# Mutating a minibinder against RuvC

The binder covers an exposed β-strand of its target, together with a neighbouring helix and loop. That target is the crossover junction endodeoxyribonuclease RuvC from Lentisphaerota.

Target sequence: MIVLGIDTAIRCTGYGAVDFRSLNDIRILDCGVISNSAKLPHSECLRRLAGGVRQLISQFKPEALSLEDAFCSRNIKTAMILSLARGAVITIAAEASVPVYVYSPKTAKRAATGNGSASKEQVAALISSMLGINIKDIPLDATDALALAMCHGQVLIRPELKELLPKPV

The starting minibinder, 69 residues long: MRRDYDSVAFRARLHGIKLIELPNGGAYLKRRTPDPEFPFIERNRYYRIRPDMTDAEIDALLARVIAEQ

Predicted structure:
């Protein structure tokens, strides 16, 4: 079962593809970062994000996308821009009939580490240990996306976590 | 008896592929895969080498990874 985690942003989107073969056999397949220069217009950033996500879905044929829930922001402009990036990703998932699940940052950390208040470094260290790879071999900006993939995969395979499964978007 | 990965690691490095040994006697191959159509995506692909794989299986895996774009 392959889950694609995506940490959506207009300028720097992380992703991670994880194969959940069993409780004791969880393998990272791919991770990376979609980067857009600050000089690019938002429409081009969205085009690149959508194109990149479409390619990742086509390649891995994931059974689900795992996204972070939107943060409440006092800046309406920032919230709207983040919503454009999320909308692009959700649209591409719908084209491919791939369900999208959304998790809060606290839920994602708790499912991945057992600690909803874990630091970014603690999350990265535990994910690297669970995937059996060196932490230095993971781009730092992909760590949150891997945590989202781990979150959804564990929610599906661990009975004690099934109550955390949200309705698909 | 730990496996000596030096020859496989050297051959992988000639093609821009890293080999990282694991404590259990296995390893993994890591490759950055540039995409001509999507150069703005930094991609990192990972391939597991199990401790119980034969030398022939490891050679076949490396050949497959080298052949992928």

Nothing here is measured in a lab: structures and outcomes alike are computed predictions. Each candidate is made from the running best and compared with it, and every mutation is in the binder.

## K18→N

Q: K18, on the binder's first strand, forms a salt bridge with target D137. Would asparagine hurt how this binder sticks?

A: No, the prediction shows no real effect. N18 makes no steady contact, so the bridge seems dispensable here. The starting design stays the running best.

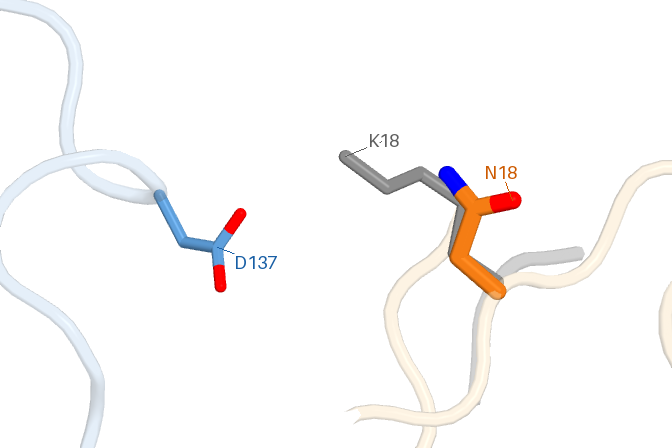
K18→N beside target D137, with the old side chain gray, the new one orange and the target blue. Throughout, dashed lines are the polar contacts of just the one model drawn; the text counts only contacts that most of the models share.

## N44→V

Q: N44, on the third strand, hydrogen-bonds with the backbone of target C31 and rests against target C31 and P139. Would valine help or hurt?

A: Hurt, by prediction, and the variant cannot be placed with confidence. Valine suits strands, but its side chain cannot hydrogen-bond, which may matter here.

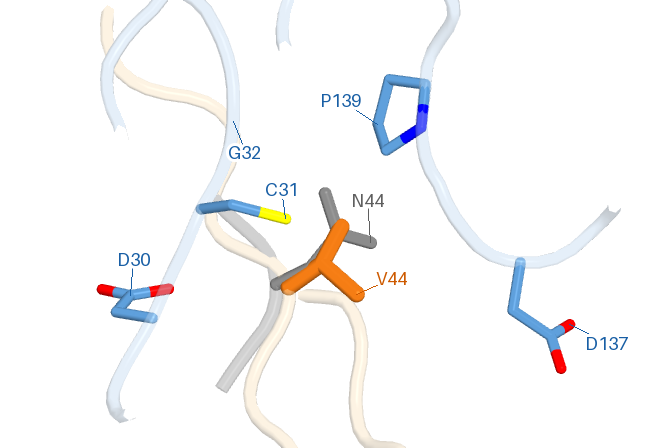
N44→V with target C31, D137 and P139.

## F38→L

Q: The binder's loop residue F38 lies against G51 and Q55 of the target helix. Suppose leucine replaces it: what happens to binding?

A: It is predicted to weaken, and no reliable complex emerges. Leucine perhaps loses the ring's flat packing while offering nothing in exchange.

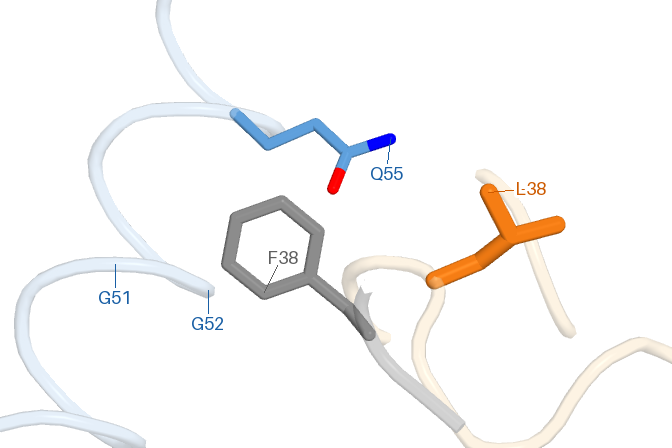
F38→L laid onto the earlier pose, with target G51, G52 and Q55.

## I20→M and E42→Q

Q: First-strand I20 grazes target N134 and D137, while third-strand E42 pairs its backbone with target V33. Do these mutations together raise binding?

A: They don't; predicted binding is flat, and neither is kept. M20 leans on target D137, and Q42 retains the pairing and adds packing against V33. Binder Y28 and K30 lose contacts with D137, possibly offsetting the gains.

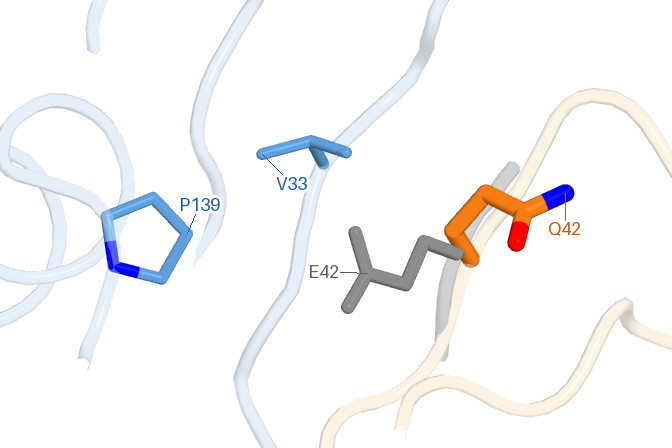
E42→Q with target V33 and P139.

## R48→K

Q: The binder's third-strand R48 hydrogen-bonds to the backbone of target L131 and sits near the like-charged target R27. Is the lysine variant a weaker or stronger partner?

A: Apparently neither, as modelled, so arginine stays. K48 only brushes R27, suggesting that the lost hydrogen bond contributes little.

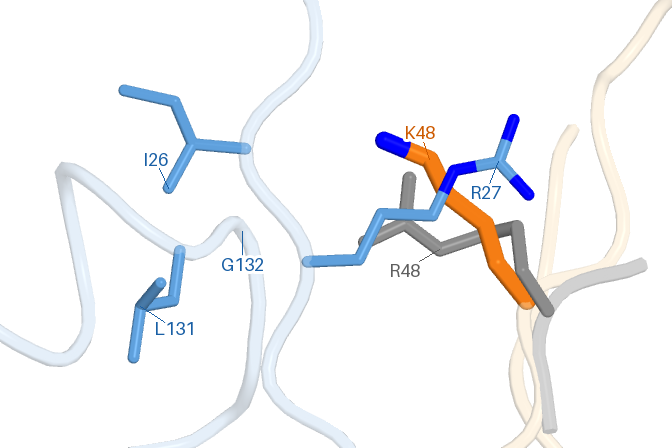
R48→K with target R27 and L131.

## R45→F

Q: Third-strand R45 hardly reaches target L29, D30 and Q59. What is the predicted consequence of phenylalanine?

A: Improvement. F45 rests against target D30, and binder E42 and N44 gain backbone hydrogen bonds to target Y15 and D30, respectively. The ring may help seat the whole strand. This candidate becomes the running best.

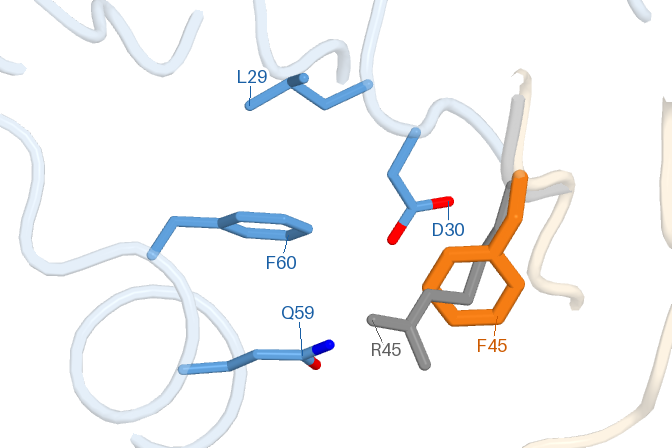
R45→F with target L29, D30, Q59 and F60.

## F45→H

Q: With F45 now lying on target D30, would histidine hurt how the binder sticks?

A: Yes, it's predicted to hurt, and the binder's placement becomes uncertain. Both histidine and arginine trail phenylalanine, so a nonpolar ring seems preferable.

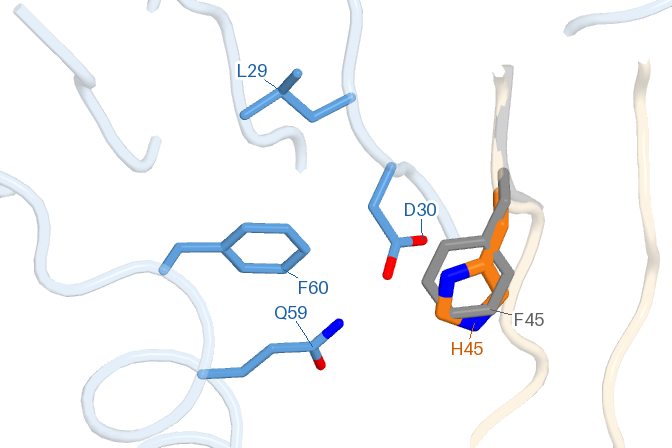
F45→H with target L29, D30, Q59 and F60.

## R43→A

Q: Third-strand R43 forms a salt bridge with target D30 and hydrogen-bonds to target Y15 and Q59. Would alanine help or hurt?

A: Hurt, and badly, the prediction says. No dependable arrangement is found, probably because a methyl group cannot sustain the polar network spanning the target's sheet and helix.

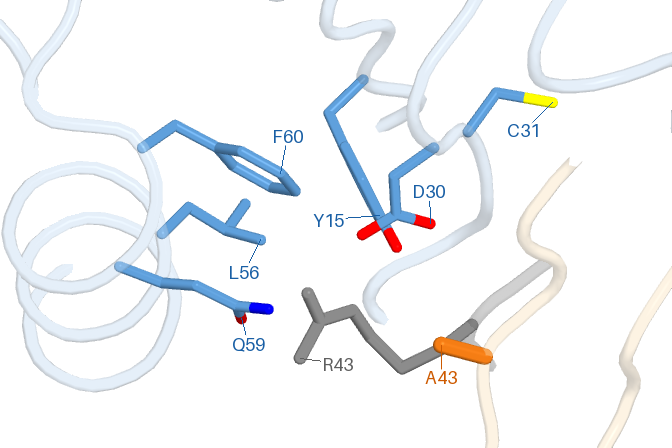
R43→A laid onto the earlier pose, with target Y15, D30 and Q59.

## Y46→F

Q: Third-strand Y46 pairs with target L29, contacts target I28, D30, C31, I133 and D137, and hydrogen-bonds to D137's backbone. Suppose it becomes phenylalanine: what happens?

A: Binding is expected to improve, and the mutation joins the running best. F46 loses the bond to D137 but keeps the backbone pairing and most of the packing. In this largely nonpolar spot, burying a hydroxyl may cost more than its bond repays.

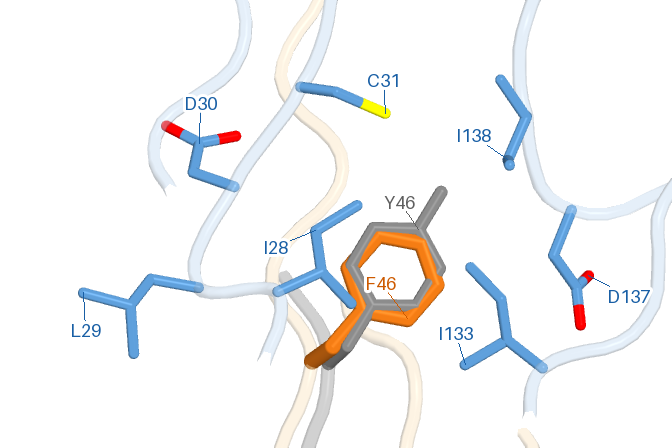
Y46→F with target I28, L29, C31, I133 and D137.

## R48→Y

Q: Binder R48 still sits near target R27 and bonds to the backbone of target L131. Does tyrosine raise binding?

A: It doesn't; computed binding is level, so arginine remains. Y48 lies against R27 and hydrogen-bonds to the backbone of target I28, while binder F46 loses target I133. The changes may cancel.

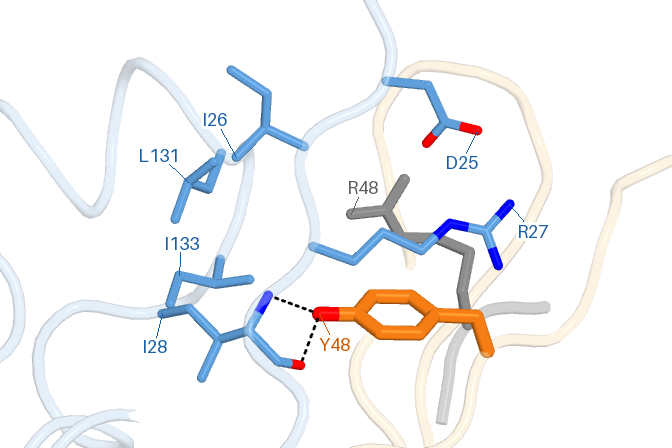
R48→Y with target R27, I28 and L131.

## L22→A

Q: First-strand L22 just skims target G132. Is the alanine variant a weaker or stronger partner?

A: Stronger, it appears from the prediction, and it becomes the running best. A22 itself makes little contact, but neighbouring P23 settles onto target G132 and I133, and binder F45 reaches target F60. A smaller side chain probably allows a closer approach to the target loop.

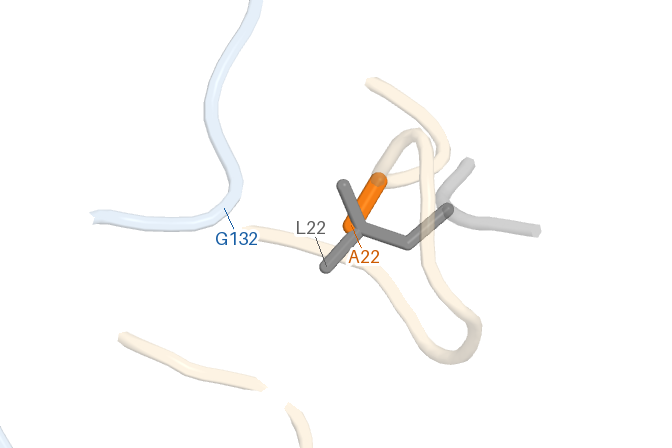
L22→A with target G132.

## R50→P

Q: R50, in a binder loop, puts its positive charge near target R27. What verdict describes the predicted effect of proline?

A: Decline. P50 scarcely meets R27, and despite contacts gained along the first strand, binder Y28 loses its hydrogen bonds to target N134 and D137. Proline's rigidity might shift the fit.

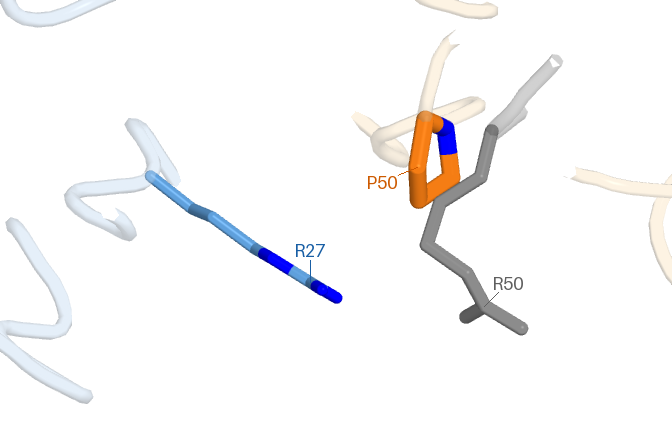
R50→P with target R27.

## Y28→F

Q: Second-strand Y28 presses on target I133 and D137, and hydrogen-bonds to D137 and the backbone of target N134. Would phenylalanine hurt binding?

A: Yes, it's predicted to hurt severely. F28 contacts target G132 and I133 without those bonds, and binder K30 loses its salt bridge to D137. Unlike the hydroxyl at position 46, this one seems to anchor the binder.

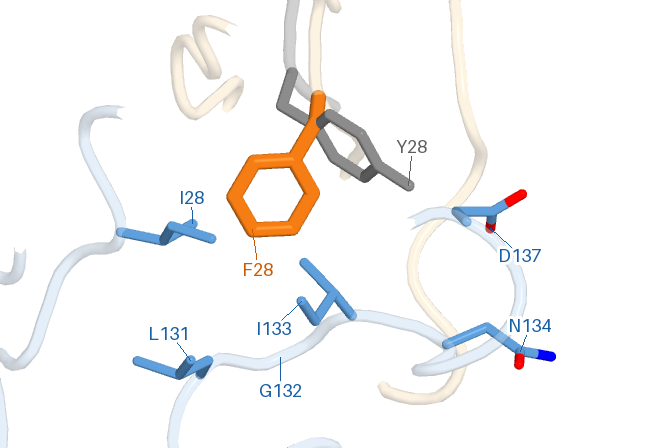
Y28→F with target G132, I133, N134 and D137.

## F38→N and R48→Y

Q: Binder F38 covers target G51, G52 and Q55, and binder R48 now rests on target R27. Would these mutations together help or hurt?

A: Help, as computed, and both enter the running best. N38 hydrogen-bonds to Q55, Y48 lies against R27, and binder K18 and I20 engage target D137. Binder Y28 gives up its earlier hydrogen bonds but has one to the backbone of target I28. A polar contact at position 38 may compensate for the lost ring, but R48→Y alone is tested only in an earlier design, so neither mutation can claim the credit.

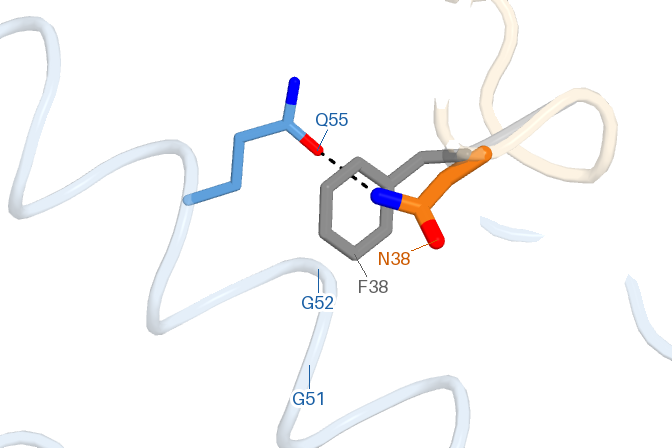
F38→N with target G51, G52 and Q55.

## A22→L

Q: Binder A22 now sits against target G132. Suppose leucine returns: what happens to binding?

A: It is predicted to weaken sharply. L22 only grazes target L131, G132 and I133, binder I20 loses its packing, and binder Y28 trades its bond with target I28 for its former partners. Again, bulk here seems to hold the binder off the loop.

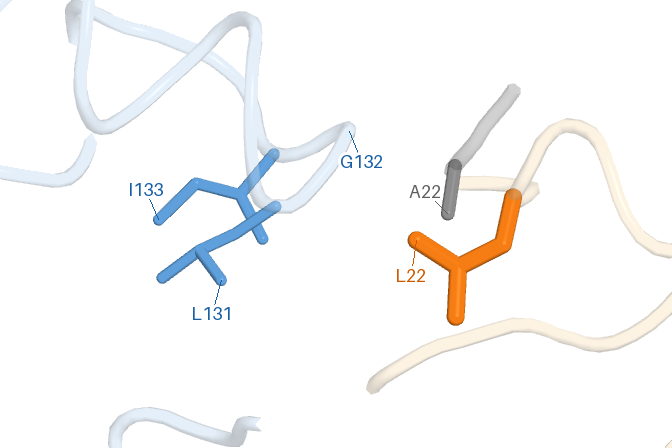
A22→L with target L131, G132 and I133.

## Y48→L

Q: Third-strand Y48 lies along target R27. Does leucine raise binding?

A: It doesn't; it lowers predicted binding. L48 also contacts R27, so the contacts alone do not explain the drop.

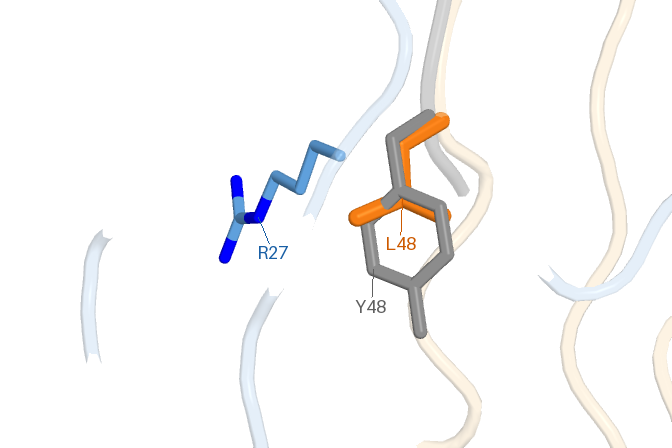
Y48→L with target R27.

## R50→Q

Q: The binder's loop residue R50 now makes only glancing contact with target R27. Is the glutamine variant a weaker or stronger partner?

A: Weaker, the prediction suggests. Q50 touches R27 just as lightly, while binder K30 regains its salt bridge to target D137 and binder F46 meets target I133. Nothing in these contacts accounts for the decline.

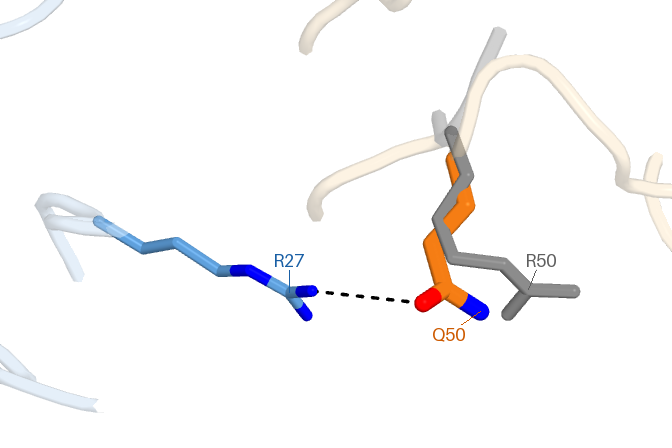
R50→Q with target R27.

## The overall best design

The best design carries L22→A, F38→N, R45→F, Y46→F and R48→Y. It is predicted to bind far better than the start, with a confidently modelled interface.

Its sequence: MRRDYDSVAFRARLHGIKLIEAPNGGAYLKRRTPDPENPFIERNFFYYIRPDMTDAEIDALLARVIAEQ

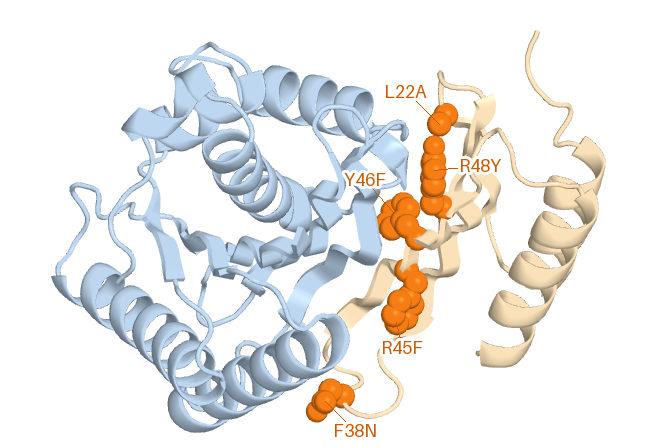
The final complex, with the target pale blue, the binder pale orange and the side chains that differ from the start as orange spheres.

## What this target wants from a binder

The predictions favor a binder segment, positions 40 to 46, whose backbone pairs with target S35, V33, C31 and L29. Along it they favor arginine at 43 for target Y15, D30 and Q59, a hydrogen-bonding asparagine at 44, and nonpolar rings at 45 and 46. Binder F40 and I41 add packing around target I34, though no candidate tests them.

Beside the target loop, the predictions favor a small residue at binder position 22 and tyrosine at 28. Asparagine at 38, facing the target helix, does well in combination with tyrosine at 48.

They argue most strongly against cutting back binder R43, removing the hydroxyl of Y28 or adding bulk at 22. They also disfavor valine at 44, histidine at 45, leucine at 38 or 48, and replacing R50 with proline or glutamine.